The target is an Lrp/AsnC family transcriptional regulator from Caulobacteraceae.

Target sequence: MSNYKIDDFDRRLLEVLQENNLIPAERIAERVGLSVSAVQRRARRLRKEQVIVADVSVVEPKAVGRGAAFIVEVTLERESREIVEAFKARIRVAPEVQQCFYVTGDADFVLFVTARDIADYESIIERLFNDRGIRKFKTAVVLSTVKTSLLVPIGEERR

Starting binder: MIITAEQLLEAVESGSAEEFAKRVVREQEERIGRPLNPESAEFLIEALLAAMEENAKYDPDDYDFTVEVEADGNGNVSLEIEVERKR

This is the structural model for those sequences.
Amino acid sequence: MSNYKIDDFDRRLLEVLQENNLIPAERIAERVGLSVSAVQRRARRLRKEQVIVADVSVVEPKAVGRGAAFIVEVTLERESREIVEAFKARIRVAPEVQQCFYVTGDADFVLFVTARDIADYESIIERLFNDRGIRKFKTAVVLSTVKTSLLVPIGEERR
Amino acid sequence: MIITAEQLLEAVESGSAEEFAKRVVREQEERIGRPLNPESAEFLIEALLAAMEENAKYDPDDYDFTVEVEADGNGNVSLEIEVERKR
Repeated sequence: MSNYKIDDFDRRLLEVLQENNLIPAERIAERVGLSVSAVQRRARRLRKEQVIVADVSVVEPKAVGRGAAFIVEVTLERESREIVEAFKARIRVAPEVQQCFYVTGDADFVLFVTARDIADYESIIERLFNDRGIRKFKTAVVLSTVKTSLLVPIGEERR
Repeated sequence: MIITAEQLLEAVESGSAEEFAKRVVREQEERIGRPLNPESAEFLIEALLAAMEENAKYDPDDYDFTVEVEADGNGNVSLEIEVERKR
């Protein structure tokens, strides 16, 4: 995380970019109240300082044939460092896992997984969860995806 | 409704996998007093057949495999699969 402190102009710029990263700098300048050159400098700095961590396109899974989605709760056999780190490492390189959270409660991890269909999901879990370090996993099939936003509310710094 | 690994295996081994899945649909419809939505019924049958295939991959001496099915009053269905290694 960057030590760089953002100001209210940076906050407005980030809000605009989260809505549409392809907006021309001229339109951003109008909305934020900056010159075009100031927008460009600030955007460059926000990326350099890792306030903006990535510039990517978000793809609709159904459009690319991944029409099935699953929420998976995983309980490890033990929460030893070795088992936890092995699980995390396996998940980090699994493209089918869209999100994974190490959580409090009865389960250790909660995952969001996409697949082409239920049969494809079967192959995915065999690869990912057939391991002695995993005590239990529970799959809930997603009936519909209501929201998958990556937007972070920004607003003003402190009142 | 909870469906055990033993029930899934028996359905497959007796050649009655599809009939077992259809029976689960009928039991849910009877419980809620109405037909499932057609999409939900089709989903449930397909998911149960897939679960039978997946169940076969787990040694019953080493694992507990269960499927939980629940229908709501609107004719929608949810399905959860749980796999737990025995101690």

All structures here are modeled, so every effect on binding is a prediction rather than a measurement.

## Design 1: E53→R, Y58→R

Binder helix residue E53 lies near the like-charged target E122, and loop residue Y58 grazes target F137. Would making both arginine improve on the starting binder?

Result: Yes, an improvement is predicted, and this becomes the template. R53 forms a salt bridge with E122, while R58 grazes target I125 and F137. Turning repulsion into attraction probably helps, though either change could contribute.

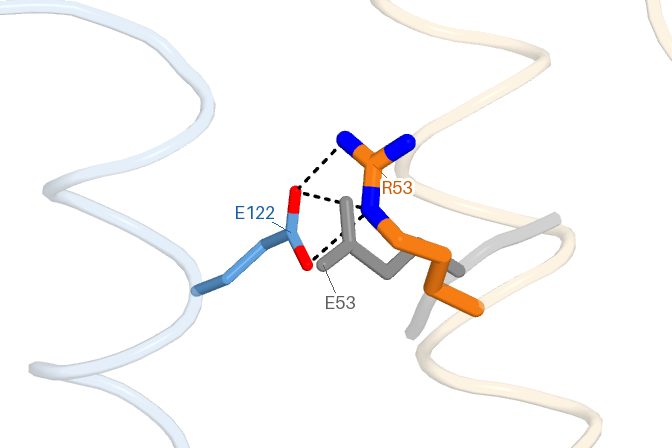
E53→R beside target E122, with the old side chain gray, the new one orange and target residues blue. Each close-up shows one of several predicted models, with close polar atoms joined by dashes; the text follows the consensus of the predictions, so the two can differ.

## Design 2: A47→S

Binder helix residue A47 brushes target I118. Does the A47→S variant bind more tightly than the template?

Result: No, predicted binding is weaker. S47 still brushes I118, and binder K57 gains a salt bridge with target E126, so the contacts do not explain the loss.

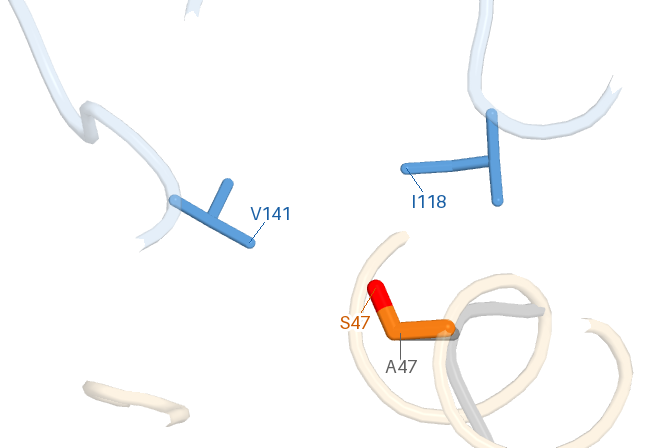
A47→S near target I118 and V141.

## Design 3: S40→M

Binder helix residue S40 has no steady target contact. Is the methionine variant a stronger binder?

Result: No, it is predicted to be about equivalent, and the template stays. M40 just reaches target L143, probably too lightly to matter.

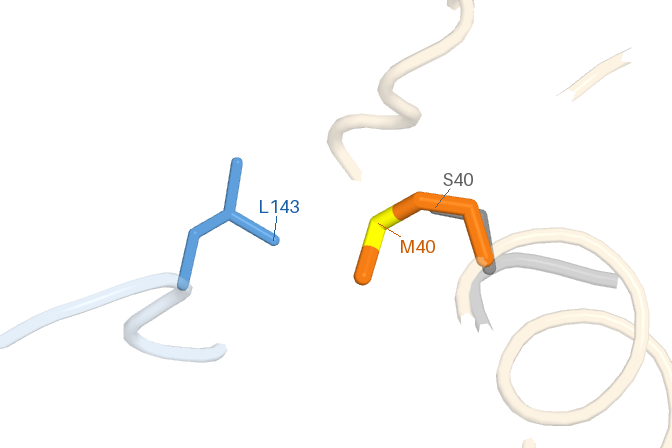
S40→M near target L143.

## Design 4: E54→H, I81→Q

Binder helix residue E54 rests against target E122 and shares its charge with both E122 and E126. In the binder's strand, I81 makes a backbone hydrogen bond with target T139. What do these changes do to binding?

Result: Modeled binding weakens. H54 hydrogen-bonds to E122 and contacts target I125 and E126, and Q81 keeps the backbone bond. However, binder R53 loses its salt bridge, which may outweigh these gains.

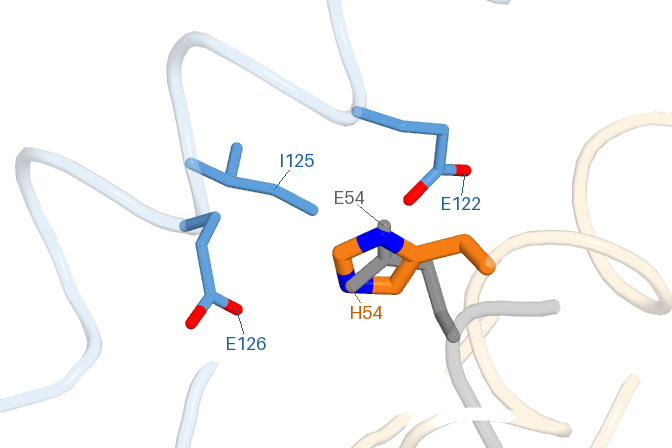
E54→H with target E122, I125 and E126.

## Design 5: R58→L

Binder R58 lightly touches target I125 and F137. Would leucine improve on the template?

Result: No, a setback is predicted. L58 has no steady contact, and the binder's F43 and E82 lose packing on target I118 and K138, respectively. Leucine may lack the reach needed from this loop.

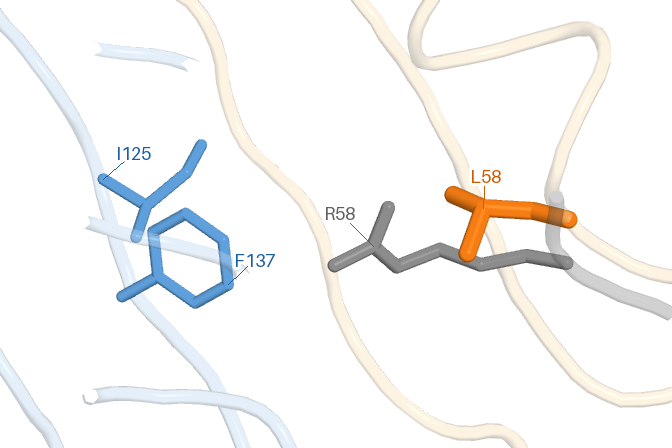
R58→L near target I125 and F137.

## Design 6: N76→E

Binder strand residue N76 makes no lasting contact with the target. Does glutamate here tighten binding?

Result: No, predicted binding is essentially unchanged, and the template stays. E76 also lacks a partner, which likely makes its charge unimportant.

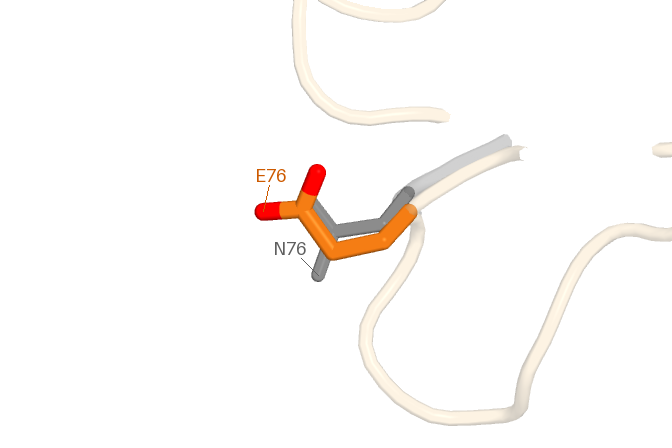
N76→E, with no target residue close enough to draw.

## Design 7: E82→Q, V83→A, R87→K

In the binder's strand, E82 lies against target K136 and K138, while V83 contacts target F137 and pairs with its backbone. Terminal R87 forms a salt bridge with target E77 but sits near the like-charged R135. Is this variant a stronger binder?

Result: No, it is predicted to be weaker. Q82 and A83 keep their contacts, but K87 only grazes E77. The lost bridge, the missing charge beside two lysines or the smaller side chain at 83 could each be responsible.

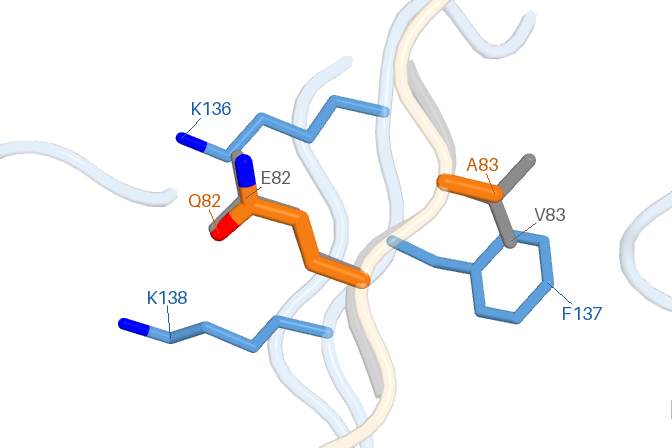
E82→Q and V83→A with target K136, F137 and K138.

## Design 8: A47→S, E54→M, L79→V

Binder A47 brushes target I118, E54 sits by the acidic target E122 and E126, and strand residue L79 pairs with the backbone of target V141. How do these changes affect binding?

Result: Predicted binding strengthens, and all three enter the template. S47 and V79 keep the old contacts, while M54 nestles against E122 and target F137. Binder K57 and R58 gain salt bridges with E122 and E126, respectively. Removing a negative charge plausibly helps, though no variant isolates M54. Since A47→S alone fared worse, it may simply be carried along.

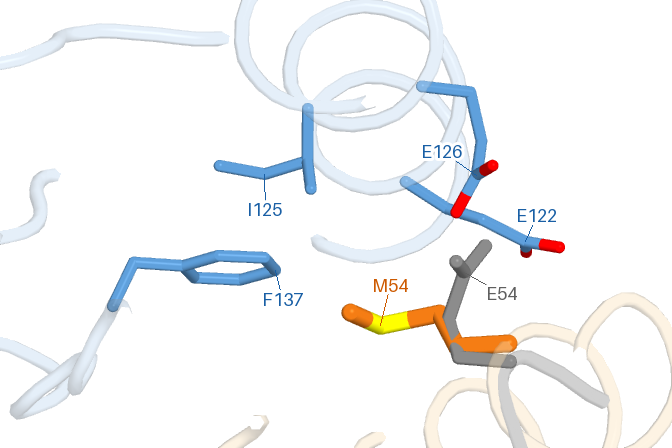
E54→M among target E122, I125, E126 and F137.

## Design 9: K57→W, E82→W

Binder helix residue K57 forms a salt bridge with target E122 and leans on E126. Binder E82 contacts target K136 and K138, pairing its charge with K136. Would two tryptophans improve on the template?

Result: No, a large setback is predicted. W57 only skims the glutamates, and W82 keeps just K138. Both salt bridges vanish, suggesting that bulk cannot replace complementary charge here.

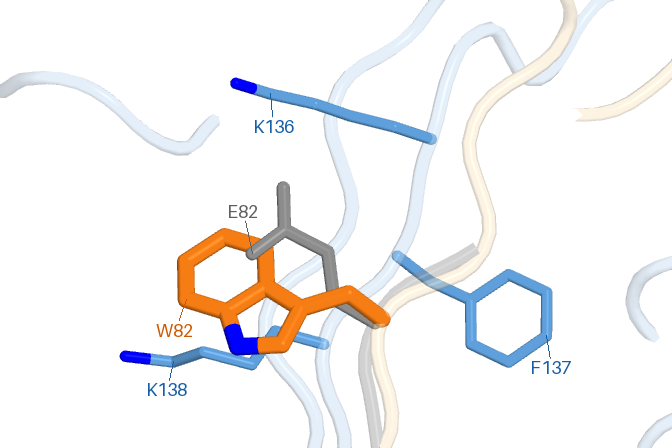
E82→W with target K136, F137 and K138.

## Design 10: I81→N

Binder I81 hydrogen-bonds to target T139 through its backbone. Does the asparagine variant bind more tightly?

Result: No, modeled binding is weaker. The backbone bond survives, but binder E82 loses contact with target K138. Isoleucine favors strands and may hold this one in shape better than asparagine, or the glutamine of design 4.

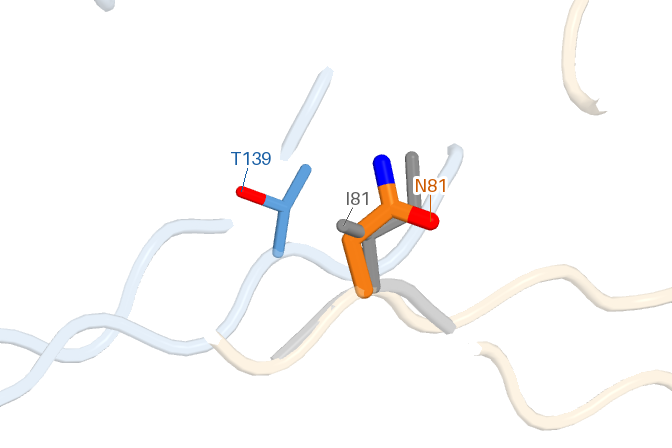
I81→N beside target T139.

## Design 11: F43→H

Binder helix residue F43 rests on target I118 and V141. Is the histidine variant a stronger binder?

Result: No, it is predicted to be about equivalent, and the template stays. H43 has no steady target contact, suggesting that phenylalanine's packing contributes little.

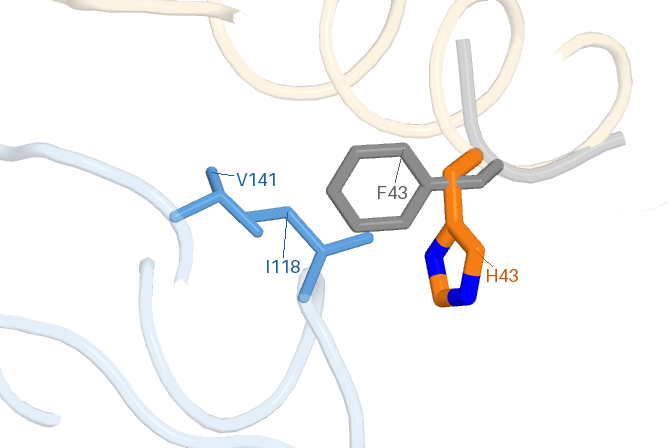
F43→H near target I118 and V141.

## Design 12: R58→M, E80→D, V83→A

Binder R58 and strand residue E80 form salt bridges with target E126 and K138, respectively, and V83 sits against target F137. What happens to binding with these changes?

Result: Predicted binding weakens. M58 contacts target N130 and F137, D80 contacts K138 and A140, and A83 stays on F137. Both salt bridges are gone, a possible cause, though V83→A also featured in the weaker design 7.

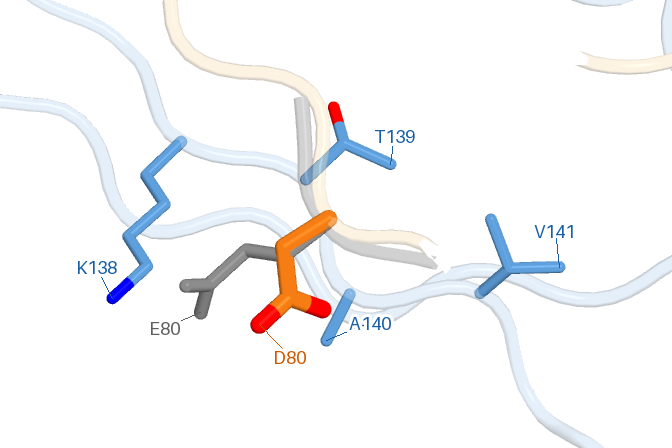
E80→D with target K138, T139, A140 and V141.

## Design 13: F43→M

Binder F43 contacts target I118 and V141. Would methionine improve on the template?

Result: Yes, an improvement is predicted, and this becomes the template. M43 keeps only V141, but binder V79 now also packs there, and binder R85 gains a hydrogen bond to the backbone of target I134. Binder E80 loses its salt bridge. A flexible nonpolar side chain may let the strand settle better than either ring does.

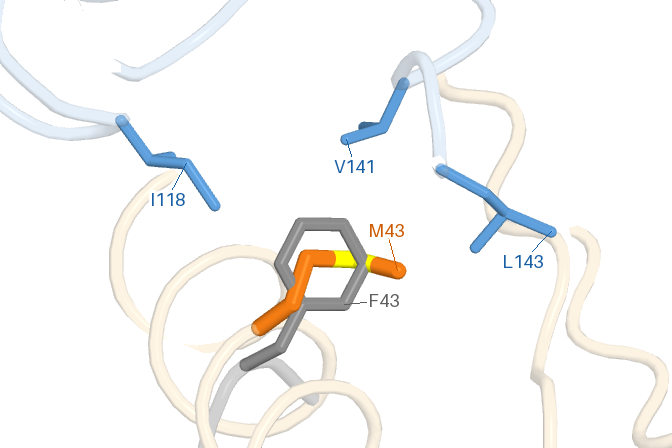
F43→M with target I118, V141 and L143.

## Design 14: E46→W, R53→Y

Binder helix residue E46 lies against target I118, and R53 forms a salt bridge with target E122. Does this aromatic variant bind more tightly?

Result: No, predicted binding is weaker. W46 contacts target V141 and Y53 contacts target A119, but the salt bridges from binder positions 53, 57 and 58 all disappear. The new packing apparently cannot compensate.

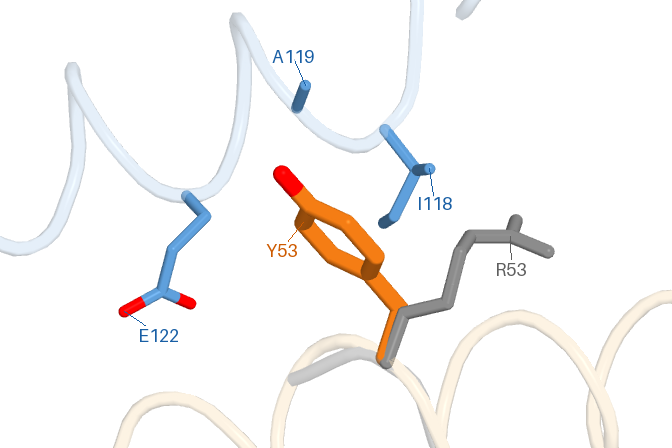
R53→Y near target I118, A119 and E122, with the old binder laid onto the new pose.

## Design 15: I81→V, E82→Q, E84→P

Binder I81 pairs with the backbone of target T139. Strand neighbors E82 and E84 form salt bridges with target K136 and R135, respectively. Is this variant a stronger binder?

Result: No, it is predicted to be far weaker. The pose shifts, and V81 now pairs with target F137. Q82 merely rests on K136, P84 has no steady contact, and binder R53 and K57 lose their bridges to target E122. Proline, lacking a backbone NH, may disrupt the strand, and removing two acids probably adds to the damage.

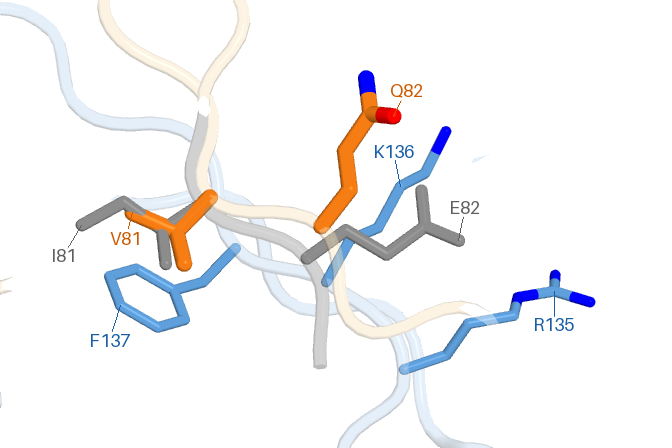
I81→V and E82→Q near target R135, K136 and F137, with the old binder laid onto the new pose.

## Design 16: R58→Y

Binder R58 forms a salt bridge with target E126. What does restoring tyrosine do to binding?

Result: Predicted binding hardly changes, and the template stays. Y58 replaces binder M54 against target F137, while binder K57 takes over the bridge to E126, which may balance the exchange.

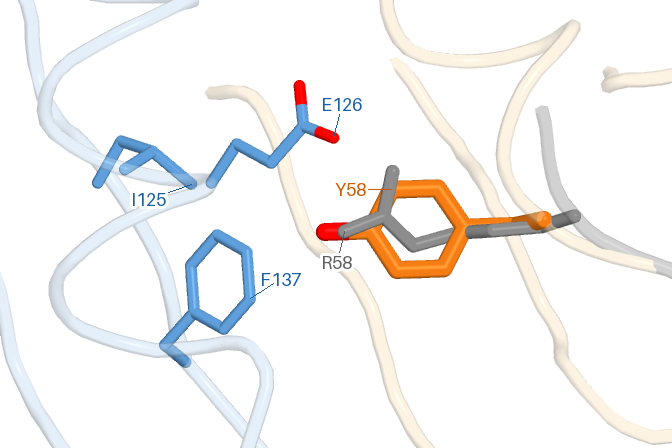
R58→Y with target I125, E126 and F137.

## Design 17: R53→E, V79→W, E82→D

Binder R53 and E82 form salt bridges with target E122 and K136, respectively, while V79 contacts target V141 and pairs with its backbone. Would these changes improve on the template?

Result: No, a setback is predicted. E53 has no steady contact, and D82 touches only target K138. W79 contacts V141 and target L143 but loses the backbone bond. Any of these losses could be responsible.

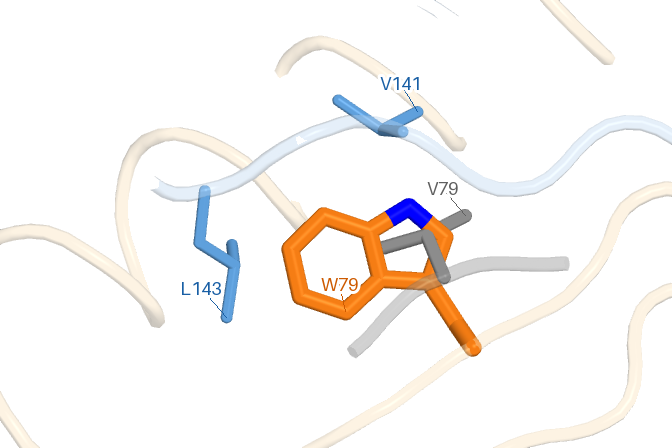
V79→W with target V141 and L143.

## What the target wants

Design 13 is the best overall, predicted to bind far better than the start. It carries F43→M, A47→S, E53→R, E54→M, Y58→R and L79→V.

Final binder: MIITAEQLLEAVESGSAEEFAKRVVREQEERIGRPLNPESAEMLIESLLAAMRMNAKRDPDDYDFTVEVEADGNGNVSVEIEVERKR

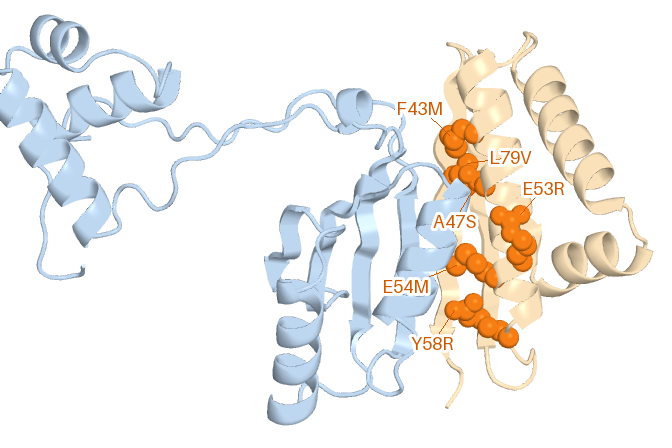
The final complex, with the target pale blue, the binder pale orange and side chains that differ from the start as orange spheres.

The predictions favor a binder strand whose positions 79, 81, 83 and 85 pair with the backbone of target V141, T139, F137 and R135. Strand-forming V79, I81 and V83 suit this role, while binder E82 and E84 complement target K136 and R135.

Facing target E122 and E126, they favor positive charge at binder 53 and 57, uncharged methionine at 54, and arginine or tyrosine at 58. Methionine at binder 43 suits target V141, while the changes tried at 40 and 76 matter little.

They disfavor acids facing the target's acidic helix, aromatics replacing the salt bridges at binder 53, 57 and 82, leucine at 58, polar residues at 81 and proline within the strand. Several of these preferences come from combined changes and remain tentative.